# Fitting a helical minibinder to translationally-controlled tumor protein

The surface covered by this binder ran from an exposed loop, across helical segments carrying both positive and negative charges, to strands where greasy and acidic side chains sat together. It belonged to our target, the translationally-controlled tumor protein from Streptomyces.

The target sequence: MIVYYDIFSGDEMVSDGFPLKETGPFLEVECQMIPDGGSMATGQADEMQTVVNDVVRAHRLEQTTLHKKEYVTHLRTYVKSLEKAVQERGDQDMQEWNAAMTKATKEIVDSFEDWEFYVGESNDPNAMVVLLGMREDDTSFIRVFKDGLKTKA

The starting minibinder, 90 residues long: SPEQRAFNELYAEVPKTAFELVRALRRAIKKQKAEGDMASAAANAQLVKDTKGQMKELYDMDDPEEMRKYMQMLLPQFKGQLAAALAQLQ

Predicted structure:
Amino acid sequence: MIVYYDIFSGDEMVSDGFPLKETGPFLEVECQMIPDGGSMATGQADEMQTVVNDVVRAHRLEQTTLHKKEYVTHLRTYVKSLEKAVQERGDQDMQEWNAAMTKATKEIVDSFEDWEFYVGESNDPNAMVVLLGMREDDTSFIRVFKDGLKTKA
Amino acid sequence: SPEQRAFNELYAEVPKTAFELVRALRRAIKKQKAEGDMASAAANAQLVKDTKGQMKELYDMDDPEEMRKYMQMLLPQFKGQLAAALAQLQ
């Protein structure tokens, strides 16, 4: 199992223990809602199960709520930091990268109401904000910026 | 402050409830289409549109007091709609 970590915080984000695919500047991860294994010891009166997102639990992501303006400000700062990191790698055309990121970030902001937002375990303000969205078939997926991820050797 | 804490609780709960409402409605639509109940599916599709429109309206507001009042109206509406959608899935 390969775990992907945030390049700025070092927090776990996602892994190949779940279905992954690249979509432009994103890595997308298919999620399932699973029973929460805690507090299942009560009697028959507690038949209602709580569910959790399997990727969120596996990588200790924490749901957060953001005012739209706060998210836009964070996103702009994050993309600048990411641009510097990608430029230092020296393996991409930066004009093409910036054009793709401009399009990608605009799409997120224009559909802000469609997303839930998560942060890594450390709650580092400089780290990536992870997106959780819904497919048309009502399944959940996580979206992360692929260039903001690293693996450990 | 009590006012800020009340706002923060609504702002945490309202978007979460709306997201789960849309999920439940989409599951109900899928079930109803498979059963041939196109009238119920169409009604729920409209509720998806209405829910997303209300959240977009909320996120476009700048005045915290307007936002708080709108969230106070939305929360019981979304909770009632969510309960009804979950009942349709049984």

All the structures and outcomes here were computed from models of the interface, and none was measured. Each step mutated the current lead, meaning the best binder up to that point, beginning with the starting design.

## 1. R23V

We began in the binder's first helix, where R23 lay against target M134 and hydrogen-bonded to target S140 and the backbone of D138. With valine there, the design ranked far worse and was set aside. No reliable binding pose emerged. A short, branched side chain probably could not replace arginine's reach and polar tip.

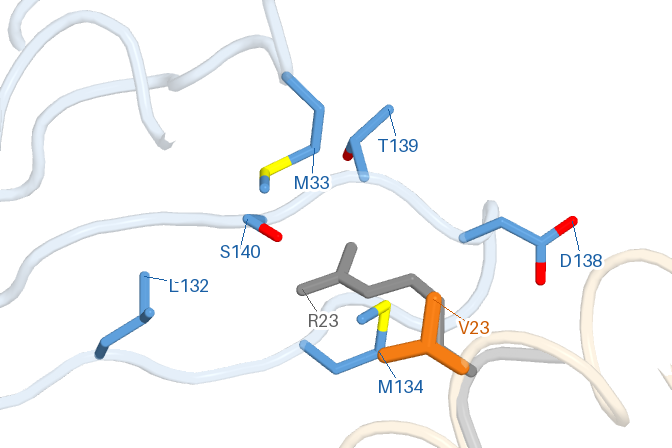
R23V near target M134, D138 and S140, with the old side chain in gray, the new one in orange and target residues in blue. The close-ups each come from a single predicted structure, whose polar contacts are dashed; the text goes by what most predictions agree on, which may be fewer bonds.

## 2. A12Q

Earlier in that helix, A12, which only grazed target T65, became glutamine. The ranking hardly moved, and alanine stayed. Glutamine also just brushed the threonine, so its extra length apparently found nothing useful to do.

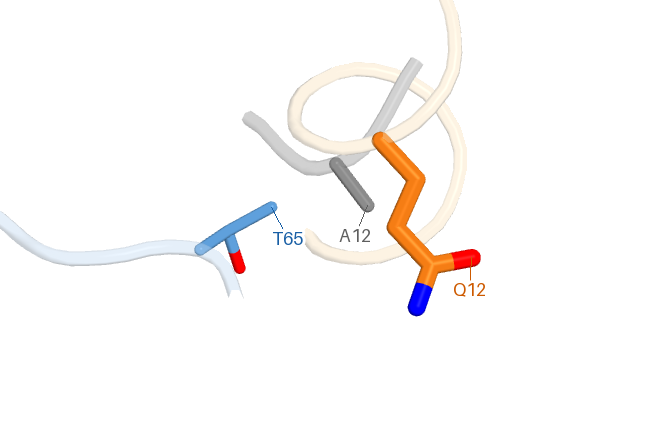
A12Q beside target T65.

## 3. Y11F, A12V and K56G

Binder Y11 rested on target T65, L66 and H67 and hydrogen-bonded to the L66 backbone, while its neighbour A12 skimmed target T65. In the second helix, K56 touched target E113 and bonded to the backbone of target D110. Mutating all three brought a large predicted loss, and none was kept.

The variant could not be placed with confidence. Phenylalanine lacks tyrosine's hydroxyl, and glycine and valine suit helices poorly, so several causes were plausible.

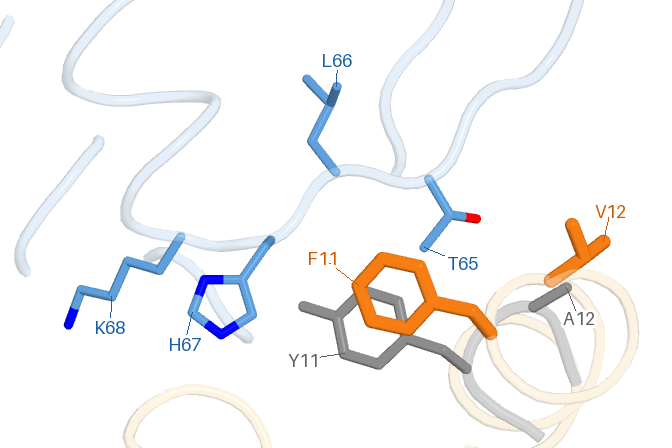
Y11F and A12V beside target T65, L66, H67 and K68.

## 4. N8D, P15Q and R26Q

In the first helix, N8 and P15 had no lasting contact with the target, whereas R26 leaned on target M134 and bonded to the backbone of target R135. The triple mutant ranked better and became the current lead.

D8 now hydrogen-bonded to target H67, Q15 lightly met target T65, L66 and F112, and binder A12 settled against T65. Q26 only brushed target M134, E136 and D138, and binder F19 left target L132. The new bond may have helped, as may removing a proline from a helix, but no single mutation could be credited.

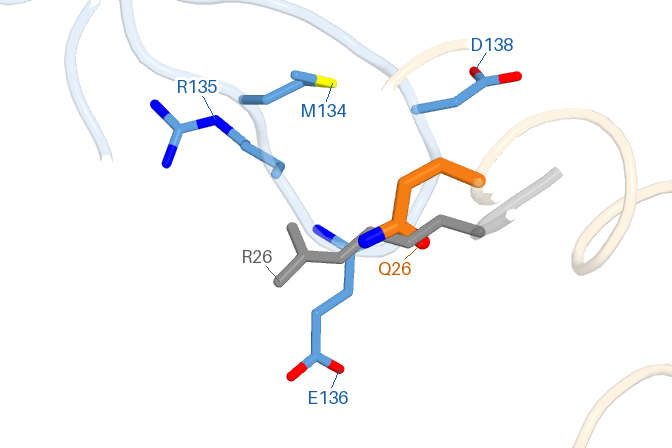
R26Q with target M134, R135, E136 and D138.

## 5. Y11H, Q26E and R27H

This step changed Y11, still holding target L66 and H67; Q26, loosely beside target M134, E136 and D138; and R27, resting on target D138. The combination was expected to hurt badly and was dropped.

There was no trustworthy pose to inspect. Histidine may have been too short for tyrosine's backbone bond, and the other mutations made the binder more negative beside an acidic patch.

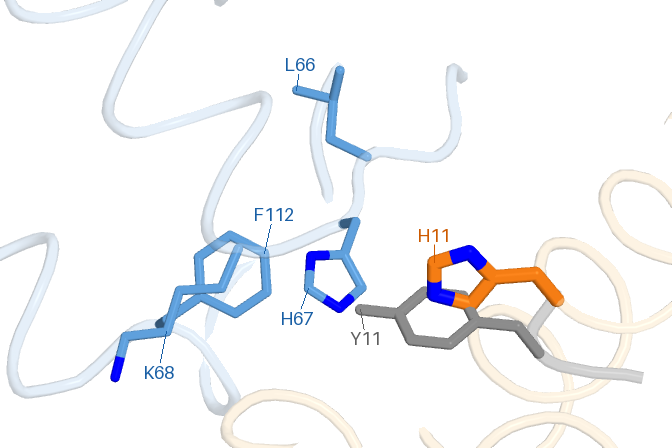
Y11H near target L66, H67, K68 and F112.

## 6. F19M, T51I and D62E

F19, in the first helix, lay against target W115 and E116. T51, in the second, had no steady partner, and the loop residue D62 formed a salt bridge with target K69. Changing them together made little difference, so the current lead stood.

M19 retained only target E116, and neither I51 nor E62 held a contact. The mutations could have been individually neutral, or their effects could have cancelled.

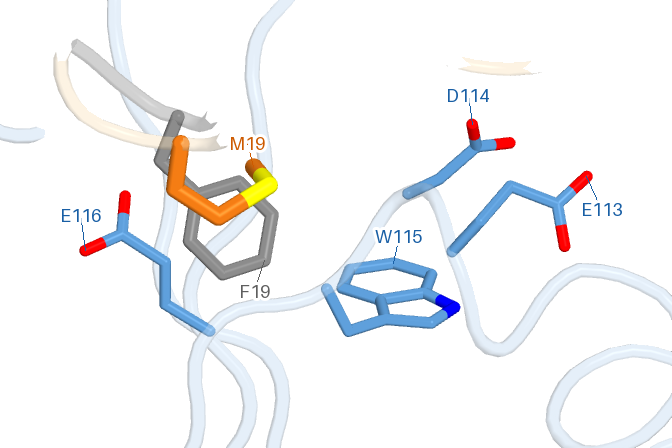
F19M with target E113, D114, W115 and E116.

## 7. G80A

In the third helix, G80, which did not engage the target, became alanine. The result was essentially a tie, and glycine remained. Alanine made no lasting contact either. It generally favors a helix more than glycine does, but any such benefit did not show at the interface.

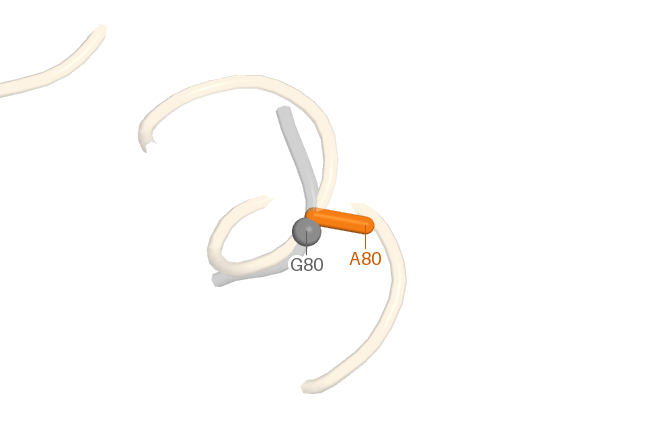
G80A, with no target residue close enough to draw.

## 8. Y59S

Serine replaced Y59, whose ring extended from the second helix onto target F112 and E113. This ranked worse and was not carried forward.

S59 touched target K68 and F112 but not E113. Elsewhere, binder Y11 lost its hold on target L66, while binder K56 lost its bond to target D110 and sat near the like charge of target K68. The large ring probably helped seat both helices.

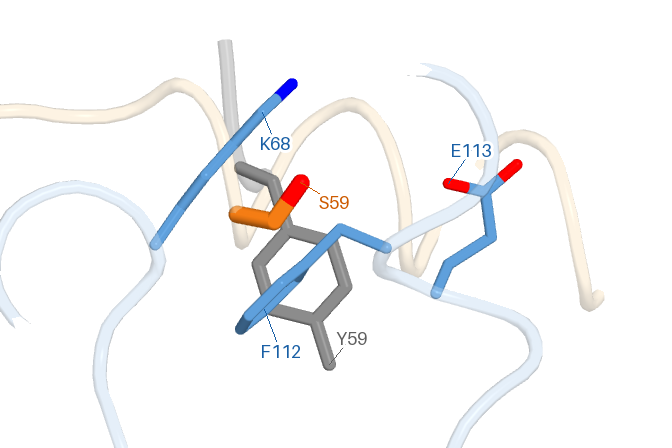
Y59S beside target K68, F112 and E113.

## 9. F19V

Here F19 alone was mutated, exchanging the ring that covered target W115 and E116 for valine. A predicted loss followed, so phenylalanine stayed.

V19 reached only target E116, although binder Y59 picked up target K68. Methionine had also given up the tryptophan contact in step 6, alongside other mutations, with no net cost. Valine's shorter reach or poorer fit to a helix may therefore have mattered more than that contact.

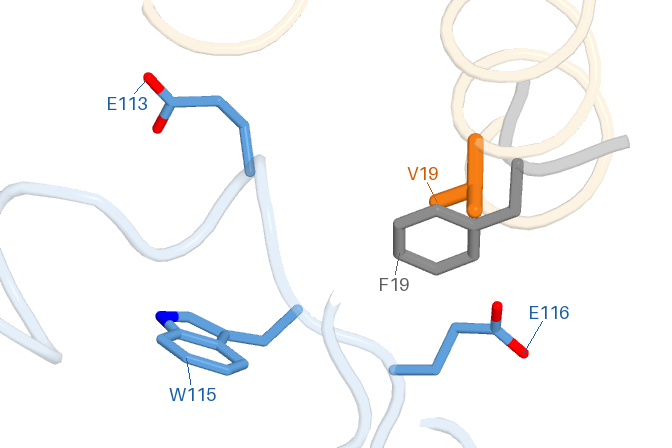
F19V near target E113, W115 and E116.

## 10. K52H

K52, in the second helix, formed a salt bridge with target D114. Substituting histidine was expected to hurt severely, and lysine was retained.

The binder adopted a different pose, with a backbone hydrogen bond linking H52 and target H67. Histidine is shorter and mostly uncharged, which suggested that the original charge pair had helped set the binder's orientation.

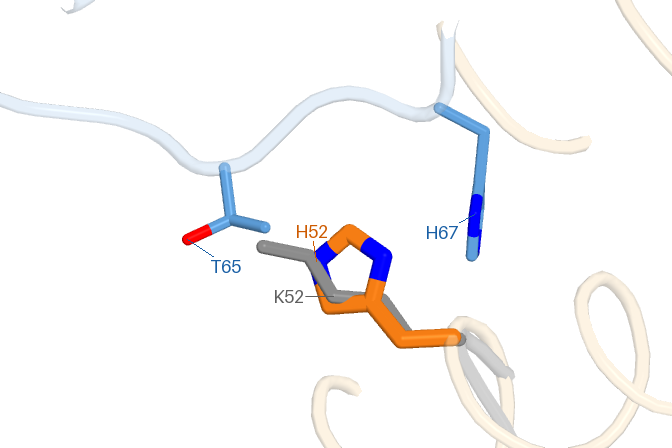
K52H with target T65 and H67, the old binder laid onto the new pose.

## 11. T51I

T51I now appeared on its own, at a second-helix position still without a steady target contact. It gave a predicted gain and joined the current lead.

I51 did not engage the target either. However, binder F19 gained target F117 and binder K33 paired with target D138, while binder R23 let go of target M134 and S140. Isoleucine may have adjusted the packing of the helices, though its own contacts offered no explanation.

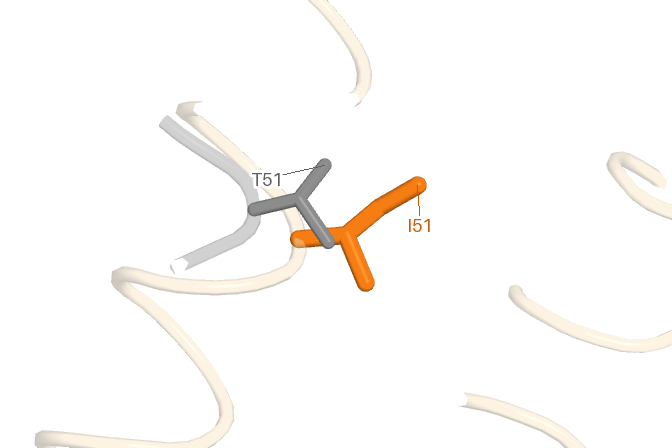
T51I, with no target residue near enough to show.

## 12. V22A

V22, in the first helix, had touched target M134 in the starting design but no longer did so consistently. Trimming it to alanine left the ranking about level, and valine was kept. A22 had no stable contact either, so there was apparently little to lose here.

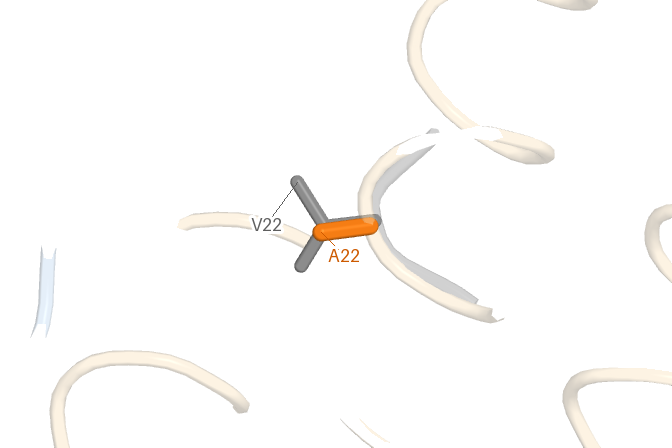
V22A, with no target residue within drawing distance.

## 13. A12L, K33R and D60G

A12 was again just grazing target T65. K33, in the first helix, paired with target D138, and D60, in the second, with target K68. Together the three mutations ranked worse and were discarded.

L12 pressed against target T65 and L66, and R33 preserved its salt bridge, but G60 had no partner. Binder Y11 lost target L66, while binder Y59 gained target K68. Leucine may have crowded Y11, or the cost may have come from glycine and the missing charge pair.

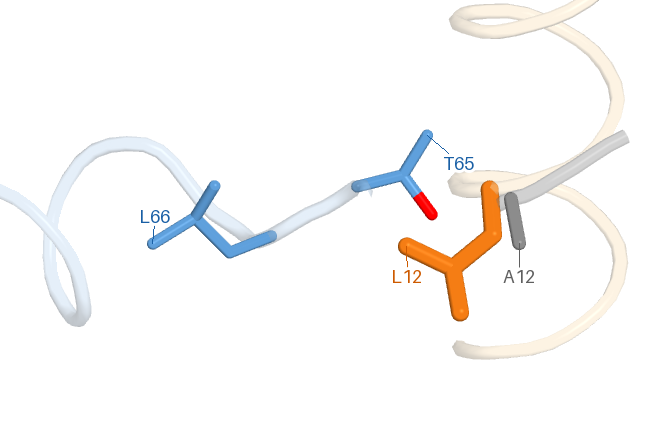
A12L beside target T65 and L66.

## 14. D62A

The binder's loop residue D62, at this point only lightly touching target K69, became alanine. Neither a gain nor a loss was evident, and the current lead was unchanged. A62 made no steady contact, suggesting that this marginal interaction had contributed little.

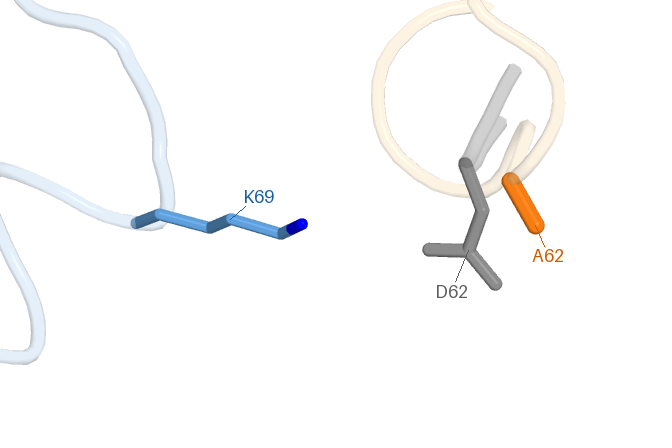
D62A near target K69.

## 15. A12S

Serine was tried in place of A12, which still had only a glancing contact with target T65. The mutation was expected to help, and it entered the current lead.

S12 both nestled against that threonine and hydrogen-bonded to it, although binder K56 lost its bond to the backbone of target D110. A small hydroxyl-bearing side chain seemed to suit a spot where neither glutamine nor leucine had made such a bond.

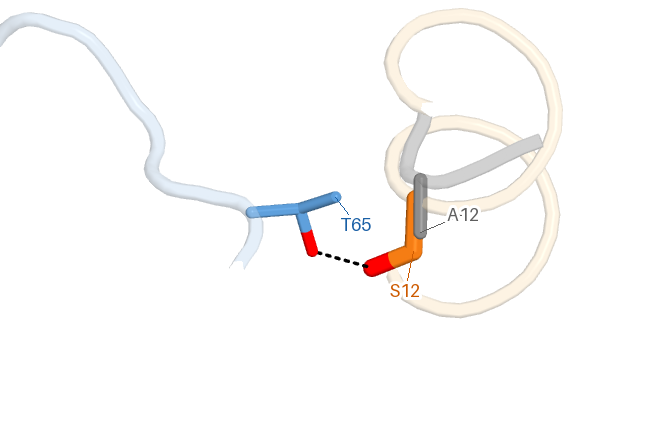
A12S beside target T65.

## 16. Q26R, K56Q and D62N

By now Q26 rested on target M134, K56 lay against target E113, and D62 again paired with target K69. Replacing the three produced a large predicted loss, and none was adopted.

R26 only skimmed target M134, R135 and E136, and N62 scarcely met target K69. Q56 added a hydrogen bond to target E113 and binder F19 regained target W115, but binder D60 lost its bridge to target K68. Since position 62 had tolerated alanine, the other two mutations were likelier causes, though neither was isolated.

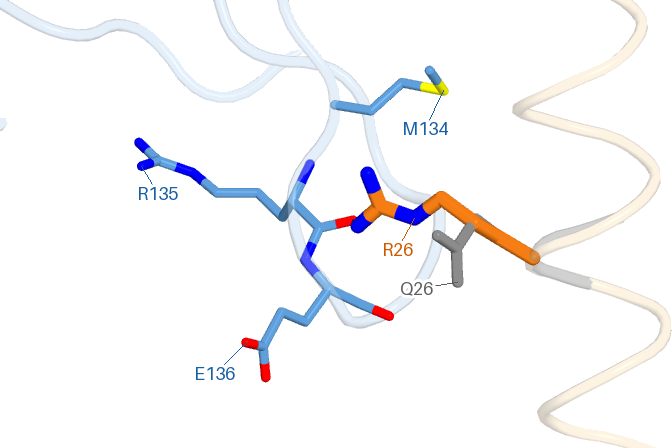
Q26R with target M134, R135 and E136, the old binder laid onto the new pose.

## 17. D62E

Glutamate lengthened binder D62, the partner of target K69, while preserving its charge. The two designs ranked about equally, so aspartate stayed. E62 did not maintain the salt bridge, another sign that this pairing was probably dispensable.

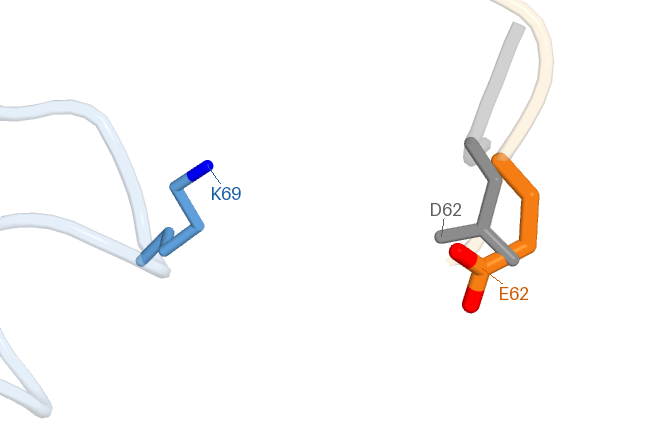
D62E near target K69.

## 18. Q26K, K52E and Y59E

These mutations replaced Q26 on target M134, K52 opposite target D114, and Y59 on target F112 and E113. The variant ranked far worse and was rejected.

No dependable pose was found. Both new glutamates would have faced acidic target residues, making repulsion a reasonable inference, and the tyrosine ring was gone too. The individual effects could not be separated.

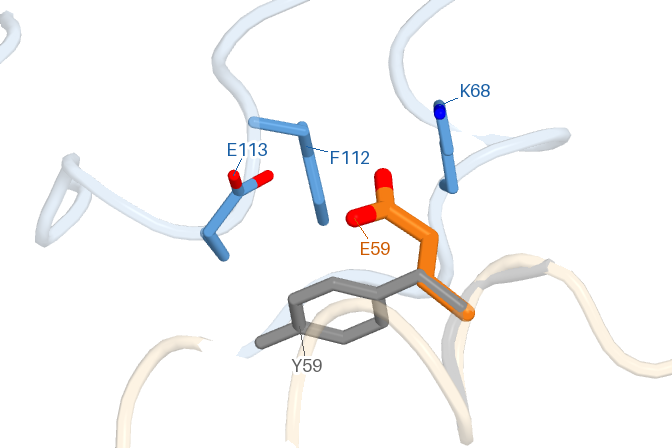
Y59E with target K68, F112 and E113, the variant laid onto the earlier design's pose.

## The resulting design and its lessons

The best design came from step 15. It carried N8D, A12S, P15Q, R26Q and T51I, ranked far better than the start, and had a confidently predicted interface.

Its sequence: SPEQRAFDELYSEVQKTAFELVRALQRAIKKQKAEGDMASAAANAQLVKDIKGQMKELYDMDDPEEMRKYMQMLLPQFKGQLAAALAQLQ

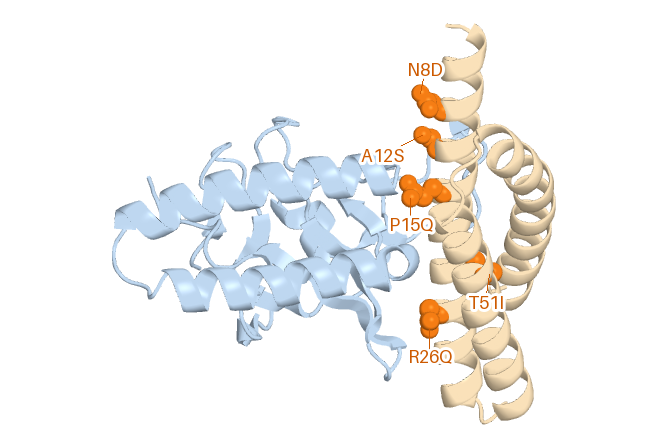
The whole final complex, with the target in pale blue, the binder in pale orange and side chains that differ from the start as orange spheres.

So what did this target want? Along its T65 to H67 loop, the predictions favored hydrogen-bonding side chains from the binder's first helix: tyrosine at 11, a small serine at 12, and aspartate at 8 with glutamine at 15, although those two were tested only within a group. Farther along, they favored phenylalanine at 19 against target E116 and F117, and arginine at 23, which ended up on target M33 and paired with E116. Binder Q26, R27 and K33 extended the interface to target M134, V51 and D138.

On the second helix, the models preferred lysine at 52 opposite target D114, an aromatic ring at 59 over target F112 and E113, and isoleucine at 51 despite its lack of direct contact. Keeping binder K56 and D60 looked prudent, on the evidence of combined mutations only. Positions 22, 62 and 80 tolerated the single substitutions tried.

The predictions argued against putting small side chains at binder positions 19, 23 or 59, or giving up the positive charge at 52. More tentatively, they also argued against crowding binder Y11 or pointing acidic side chains at the target's own acidic patches.